The surface this antibody Fv covers on its target, a bacterial thioredoxin-dependent peroxiredoxin, combines two strands and the turn between them, the start of a helix, and several nearby loops. Every structure and binding outcome here comes from prediction, with nothing measured.

Target sequence: MNTPTLLSPGEQSPSFDFRYANGLHGHTDELTGPYLVYFYPRDDTPGCTKEACAFRDKFSDFNEAGLTVIGVSCDDEISHDKFRQKFNLPFPLVADTDQTLVNAFGVWGMKKFMGKEYEGIHRISFLVGPDGVILKTYPKVKPDEHAEEVLRDAHAHF

Starting Fv: VH: EVQLLESGGGLVQPGGSLRLSCAVSGITFSDNDLNWVRQAPGKGLEWIGIIYSSGDTYYATWAKGRFTISRDNSKNTVYLQMNSLRAEDTAVYYCARFGVPPERPEPNALWGQGTLVTVSS VL: DIQMTQSPSSVSASVGDRVTITCQSSPSDDDIEVSWYQQKPGKAPKLLIYEEYDLQSGVPSRFSGSGSGTDFTLTISSLQPEDFATYYCGGDDDYSSVITFGGGTKVEIK

Here is the predicted structure of the unmutated complex.
């Protein structure tokens, strides 16, 4: 399988269902403000935890900016519930167990470790405007800097 | 459970030759790519080369010509043939598997315990 | 073959200290994949971090990695007694299948 095509600025963000941290149902087409979709490889790993905790620590700032943060991985809902509870994450985590979203956004692809190729989720994020159009793609996310980066970009655009 | 076990180390005189073995157990040997890495006493890690399951080999530039990696699938073993040995080749020699195991689809590194080669008069 | 220049060569530190180790790849290549290894005396190395950021399962969260371009960092946020060891970065050349390790950083008790 060749590397999937990453969605670019100007393209429409795929629509999907999610669940808020309080359990209420949500859908991206029903959001009235901009949103960030961030893809991460696996729950409860140090890099993914650092990234998620950074978004948590700035959650009130994101709410004031009107930006909804949504995390996506291929872990199941049980794993996400444990991860959310362990670190008190206040935002949705989507369980993309059938890989529909990772493929639609083009973040599933070939990775390499010490000469060995394997397939996996690339750590990539998408800033989506209120009209569902992708405004910015973050193709190489640094876990400890990303939340601040997104907040600055949100302030610049909205 | 995968295990890598190096053997064949010992004392050898300068100019000599030695063949090290890495026995692989607990997996389908023919599907695995294996590396040789050495470490001189008090020094850092030095990658020697890799043999792929296909039999293809790649070497660090410094190792080409003196070191040869081979495999024997019938014995589940990888070899390191070392020729024209010198004092600076004194090291612990490790075999290693860097990969994504099927039972755990994320990168992992498995190392043997190492075998000491001493090149001395 | 790529070069991995690792610094410092040694660090004297106390339990609780923050320790930072750097590794720089050469030539410059955005496709370099970097991993970090811990080695204790008489033992084979142990994988800590792969793909610059991702911790191997079972590795404590006080270890973290970062990287940009050709500059890569391993950080121990609060040094523990079991962390006194030598640390290596490792990288692979996307084109030639050659692997290179950094020179190592020995973390010693102060």
């Amino acid at each position: 399988m060749n590397t999937p095509t990453l969605l670019s600025p100007g393209e429409q963000s795929p629509s999907f269902d999610f669940r808020y941290a309080n359990g209420l149902h949500g859908h991206t087409d029903e959001l009235t403000g901009p949103y960030l979709v961030y893809f991460y490889p696996r729950d409860d790993t140090p890099g993914c935890t650092k990234e998620a905790c950074a978004f948590r620590d700035k959650f009130s700032d994101f709410n004031e900016a009107g930006l909804t943060v949504i995390g996506v991985s291929c872990d199941d809902e049980i794993s996400h519930d444990k991860f959310r509870q362990k670190f008190n994450l206040p935002f949705p985590l989507v369980a993309d167990t059938d890989q529909t979203l990772v493929n639609a956004f083009g973040v599933w692809g070939m990775k390499k470790f010490m000469g060995k190729e394997y397939e996996g989720i690339h750590r990539i994020s998408f800033l989506v405007g209120p009209d569902g159009v992708i405004l910015k793609t973050y193709p190489k996310v640094k876990p400890d800097e990303h939340a601040e980066e997104v907040l600055r970009d949100a302030h610049a655009h909205f | 459970e995968v295990q890598l076990l190096e053997s064949g180390g010992g004392l050898v005189q300068p100019g000599g030759s030695l063949r090290l073995s890495c026995a692989v157990s607990g997996i389908t040997f023919s599907d695995n790519d294996l590396n040789w890495v050495r470490q001189a006493p008090g020094k850092g890690l030095e990658w020697i080369g890799i043999i792929y399951s296909s039999g293809d080999t790649y070497y660090a530039t410094w190792a080409k010509g003196r070191f040869t990696i081979s495999r024997d699938n019938s014995k589940n073993t990888v070899y390191l043939q070392m020729n024209s040995l010198r004092a600076e080749d004194t090291a612990v020699y490790y075999c290693a598997r860097f990969g994504v195991p099927p039972e755990r689809p994320e990168p992992n590194a498995l190392w043997g315990q190492g075998t000491l080669v001493t090149v001395s008069s | 073959d790529i070069q991995m220049t690792q610094s410092p060569s040694s660090v004297s530190a106390s339990v609780g200290d923050r320790v930072t180790i750097t590794c720089q790849s050469s030539p410059s290549d955005d496709d370099i994949e970097v991993s970090w290894y811990q080695q204790k005396p008489g033992k084979a190395p142990k994988l800590l971090i792969y793909e610059e950021y991702d911790l191997q399962s079972g590795v404590p969260s006080r270890f973290s990695g970062s990287g940009s371009g050709t500059d890569f960092t391993l950080t121990i946020s609060s040094l523990q007694p079991e962390d006194f060891a030598t640390y290596y970065c490792g990288g692979d050349d996307d084109y030639s299948s050659v692997i290179t390790f950094g020179g190592g950083t020995k973390v010693e008790i102060k």

HC and LC mark the binder's heavy and light chains, each numbered sequentially rather than by an antibody scheme. Each variant is made from the template, the best design so far, and compared with it. The first template is the starting Fv, which has no reliable predicted placement on the target.

## Variant 1: LC I99L

LC I99 sits in CDR-L3 and has no assignable contacts. Swapping it for leucine is predicted to be harmful. The Fv still finds no dependable position, so contacts cannot explain the loss, and the template stays.

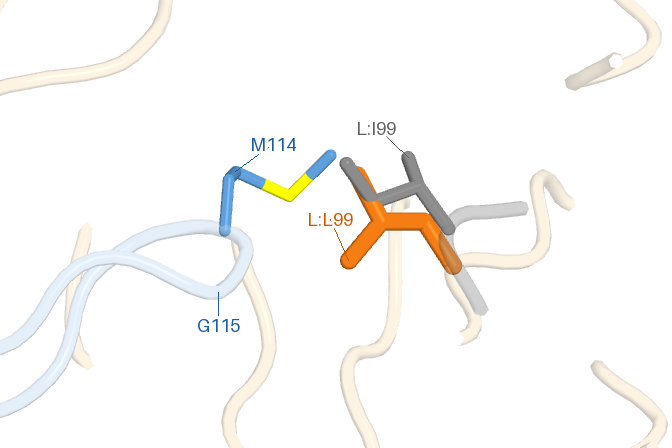
LC I99L beside target M114 and G115, with the old side chain gray, the new one orange and target residues blue. In every panel, a dashed line is a polar contact in that particular model; the text goes by what most predictions agree on, which may be fewer bonds.

## Variant 2: HC E106D

This mutation shortens an acidic CDR-H3 side chain that has no known partner. The prediction is that it is harmful. Keeping the charge is not enough to preserve the result, and the complex remains too uncertain to say why.

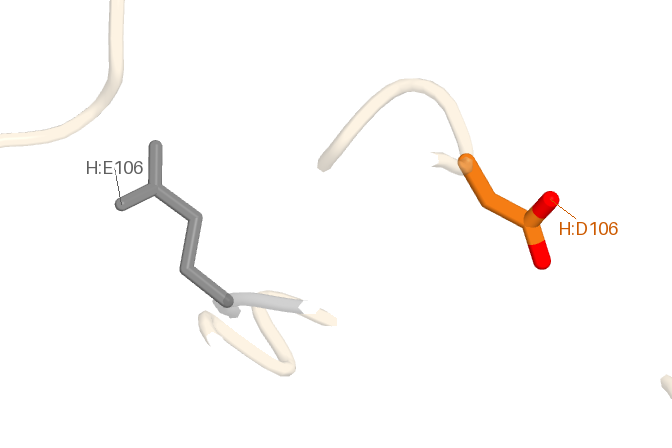
HC E106D, with the old binder overlaid on the new pose and no target residue near enough to draw.

## Variant 3: HC E106K

The same glutamate now has its charge reversed. Lysine is also predicted to be harmful, again without a trustworthy pose. Both replacements fare worse than HC E106, which is retained, though no target contact accounts for the preference.

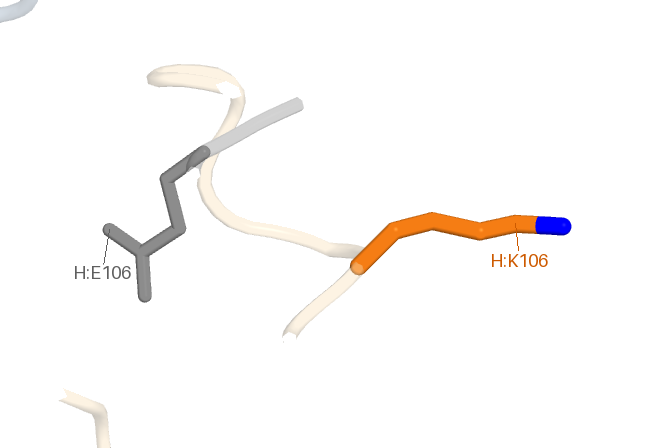
HC E106K, with the old binder overlaid on the new pose and no target residue within drawing range.

## Variant 4: LC D54F

In CDR-L2, an aspartate with no established contacts becomes a large aromatic residue. This is predicted to be harmful and is dropped. The lost negative charge could matter, but the binder's placement is too uncertain to show it.

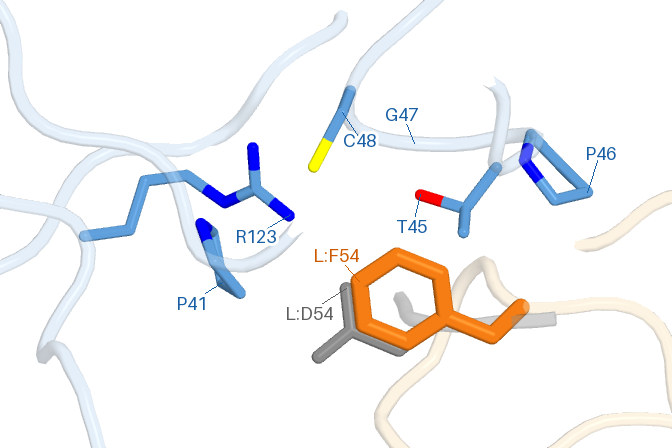
LC D54F with target P41, T45, P46, G47, C48 and R123.

## Variant 5: LC S35G

LC S35, at the end of CDR-L1 and without a defined partner, loses its side chain. The mutation is predicted to be harmless but brings no clear gain. The pose stays unresolved, and the template keeps its serine.

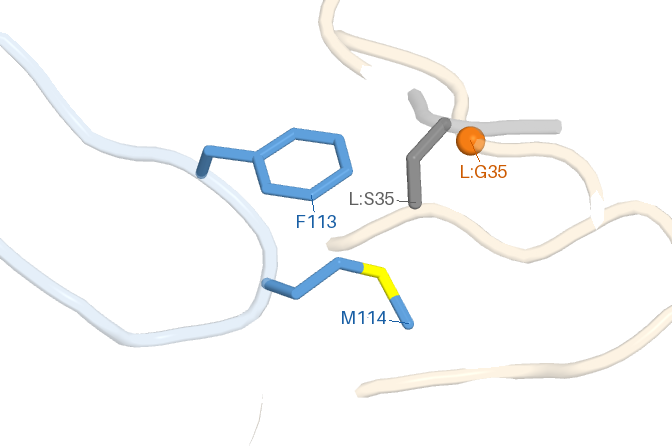
LC S35G near target F113 and M114.

## Variant 6: HC V100Q

A longer, polar glutamine replaces a CDR-H3 valine whose contacts are unknown. A harmful effect is predicted, so valine stays. The position may prefer a compact hydrophobic group, although there is no credible interface to check this against.

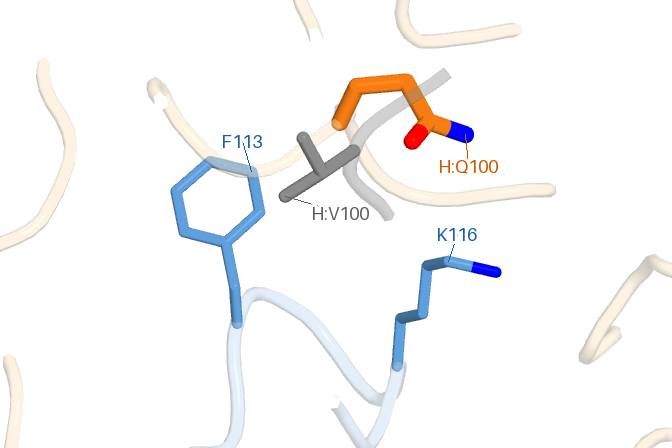
HC V100Q near target F113 and K116, with the old binder overlaid on the new pose.

## Variant 7: LC E51Q

This CDR-L2 mutation keeps the shape of a glutamate, as yet without an identified partner, while removing its charge. It is predicted to be harmful and is not kept. No reliable contacts emerge, but so close a substitution suggests that the charge itself is useful.

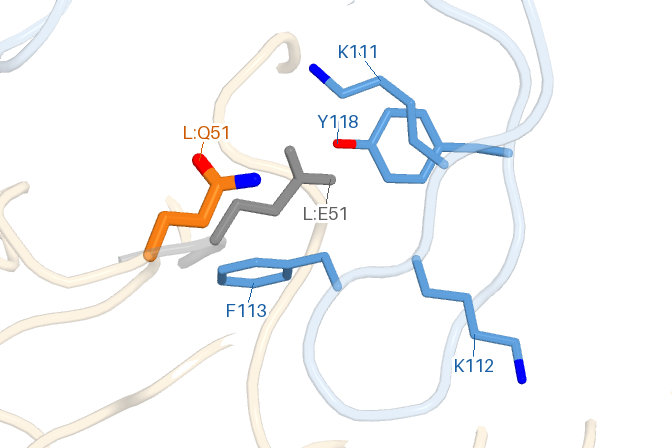
LC E51Q with target K111, K112, F113 and Y118.

## Variant 8: LC Y53R

Another CDR-L2 residue with undetermined contacts changes, from aromatic to positively charged. Arginine is predicted to be harmful, leaving the starting Fv as the template. A positive charge might suit this lysine-rich surface poorly, though without a settled pose that is conjecture.

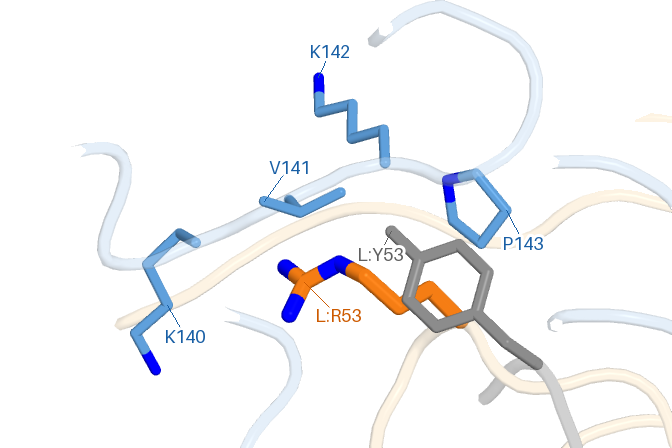
LC Y53R alongside target K140, V141, K142 and P143.

## Variant 9: LC D54E

LC D54, still with no assignable partner, is lengthened by one methylene. This mutation is predicted to be helpful and enters the template. The Fv now takes a credible pose, in which LC E54 forms a salt bridge with target R123. The extra reach probably brings the carboxylate to the arginine, a pairing that the phenylalanine tried earlier cannot offer.

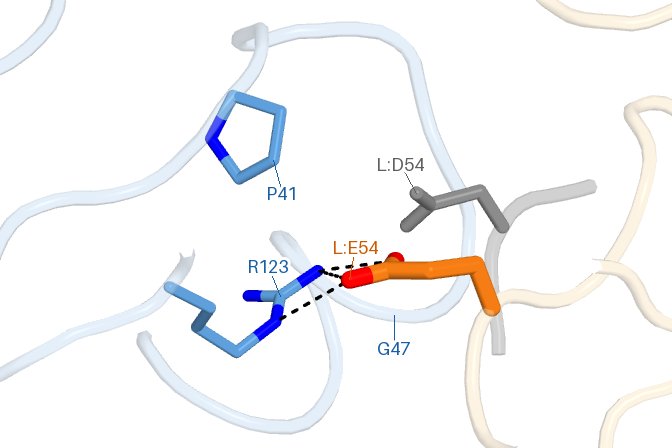
LC D54E with target P41, G47 and R123.

## Variant 10: HC G99S

HC G99 in CDR-H3 only grazes target F113 and K116. Serine here is predicted to be helpful and is carried forward.

The serine itself just brushes target F113, and the larger changes lie elsewhere. HC V100 now packs against target F113, HC P105 against target Y118, and LC S66 against target K142. LC E33 gives up its contact with target F113 and its hydrogen bond to the target M114 backbone. Replacing a flexible glycine may favor a loop shape that presents its hydrophobic neighbors better.

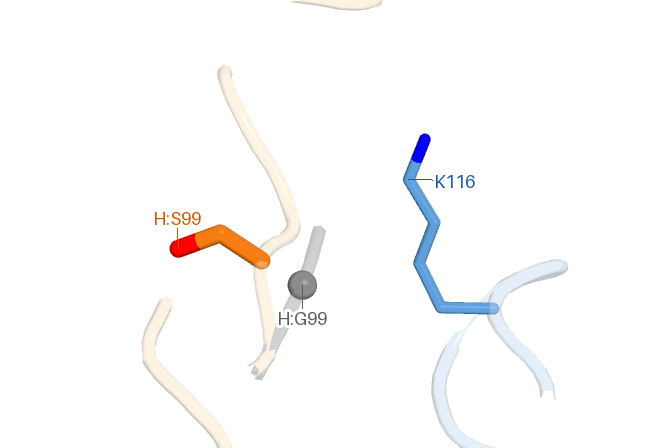
HC G99S next to target K116.

## Variant 11: LC I99S

In the current template, LC I99 rests against target M114. A small, polar serine is predicted to be helpful, and the template takes it up.

The serine still contacts target M114, but the pose shifts. HC Y52 gains a hydrogen bond to the target G115 backbone, HC V100 meets target K116, and HC P101 replaces HC P105 against target Y118. HC R104 also moves away from target R42, ending a close approach of two positive charges. Less bulk at LC 99 may let the Fv settle differently. Leucine would not have freed that space, though it was tried on an earlier template.

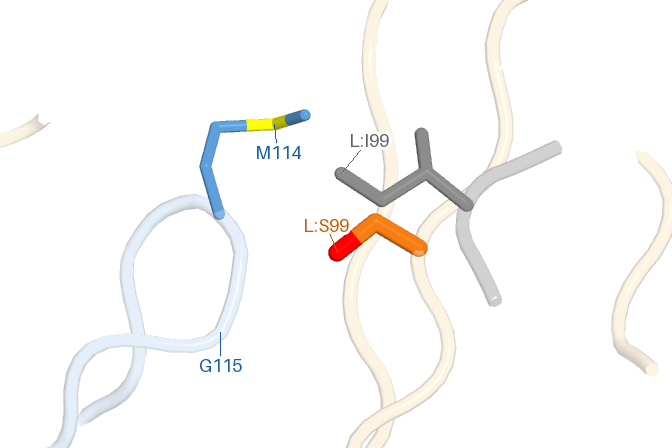
LC I99S beside target M114 and G115.

## Variant 12: HC P107F/N108S

Two adjacent CDR-H3 residues change together: HC P107, which lies against target F113, and HC N108, which touches it only lightly. The pair is predicted to be helpful, and both join the template.

HC F107 packs against both target F113 and Y118, while HC S108 remains marginal. HC N35 gains a hydrogen bond to the target M114 backbone, the LC G65 backbone gains one to target K50, and LC D30 reaches target K140. Packing is lost between HC D33 and target K116, HC P101 and target Y118, and LC E33 and target K112. An aromatic cluster is a plausible source of the gain, but neither mutation is tested alone.

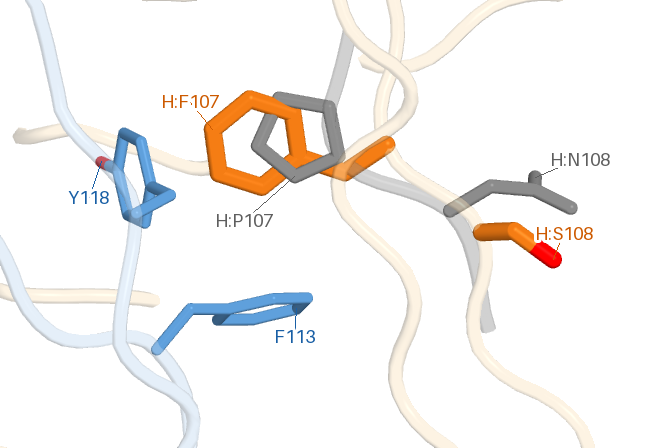
HC P107F/N108S with target F113 and Y118.

## Variant 13: LC E33F

LC E33 in CDR-L1 lies against target K111. Putting phenylalanine there is predicted to be harmful, so the glutamate stays.

The ring touches more of the target, spanning K111, K112 and H122. New packing also forms from HC W47, HC I50 and LC S35 to target M114, K116 and F113, respectively. However, LC D94 loses its hydrogen bond to the target K112 backbone, LC G65 loses its bond to target K50, and LC D30 leaves target K140. The added packing apparently does not repay the lost hydrogen bonds and the removal of an acid beside lysines.

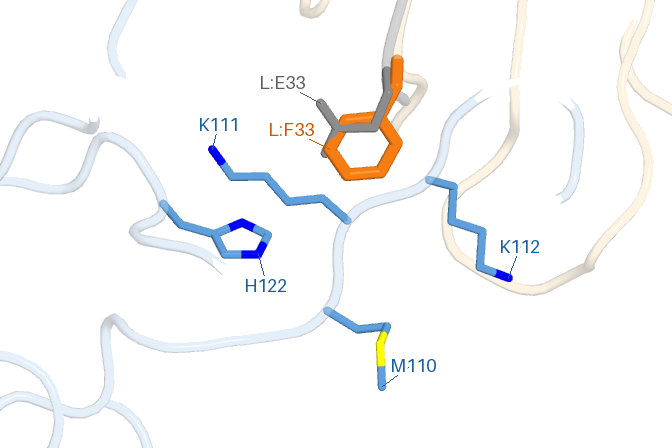
LC E33F among target M110, K111, K112 and H122.

## Variant 14: LC E51W

LC E51 now makes a salt bridge with target K111 and a hydrogen bond to target Y118. Tryptophan is predicted to be severely harmful and is rejected. The Fv no longer has a reliable pose. The bulky ring removes the carboxylate and may crowd the site, and the earlier loss with glutamine suggests that charge matters apart from size.

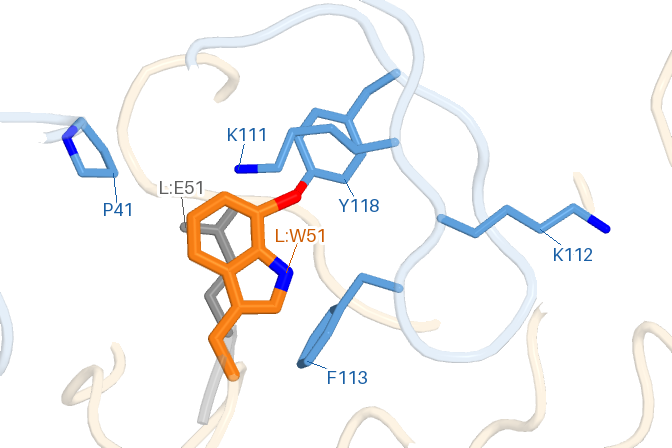
LC E51W with target P41, K111, K112, F113 and Y118.

## The resulting design

The best design is variant 12, carrying HC G99S/P107F/N108S and LC D54E/I99S. It is predicted to bind far better than the starting Fv, with a confidently modelled interface.

Final Fv: VH: EVQLLESGGGLVQPGGSLRLSCAVSGITFSDNDLNWVRQAPGKGLEWIGIIYSSGDTYYATWAKGRFTISRDNSKNTVYLQMNSLRAEDTAVYYCARFSVPPERPEFSALWGQGTLVTVSS VL: DIQMTQSPSSVSASVGDRVTITCQSSPSDDDIEVSWYQQKPGKAPKLLIYEEYELQSGVPSRFSGSGSGTDFTLTISSLQPEDFATYYCGGDDDYSSVSTFGGGTKVEIK

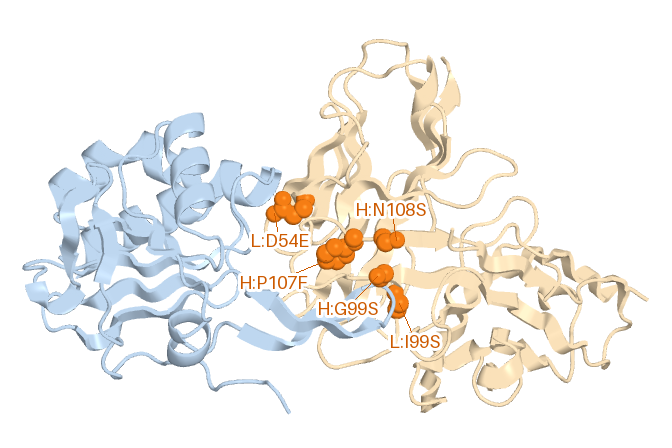
The whole final complex, with the target pale blue, the binder pale orange and side chains that differ from the start as orange spheres.

## What the target wants

The predictions favor hydrophobic and aromatic side chains around the target's strand pair. HC V100 and F107 cover target F113 and Y118, HC F98 and LC L47 add to the packing on F113, and HC F98 and LC F101 meet target M114. Polar groups secure the exposed target backbone: HC N35 at M114, HC Y52 at G115, LC D92 at both, and LC D94 and S96 at K112.

Around that core, the models favor acids that reach the target's basic residues. LC E51 pairs with target K111 and HC D33 with target K116. LC E54 pairs with target R123 and also hydrogen-bonds to target T45 and the G47 backbone. LC Y53 rests on target G47 and P143, while LC framework residues G65 and G67 to G69 add hydrogen bonds to target K50, K142, D144 and E145. Serine is preferred over glycine at HC 99 and over isoleucine at LC 99, apparently for its effect on surrounding contacts.

The predictions argue against aromatic replacements for the acids at LC 33, 51 and 54, and against neutralizing LC E51. They also disfavor arginine at LC 53, leucine at LC 99, glutamine at HC 100, and aspartate or lysine at HC 106, although those comparisons come from variants without a reliable pose.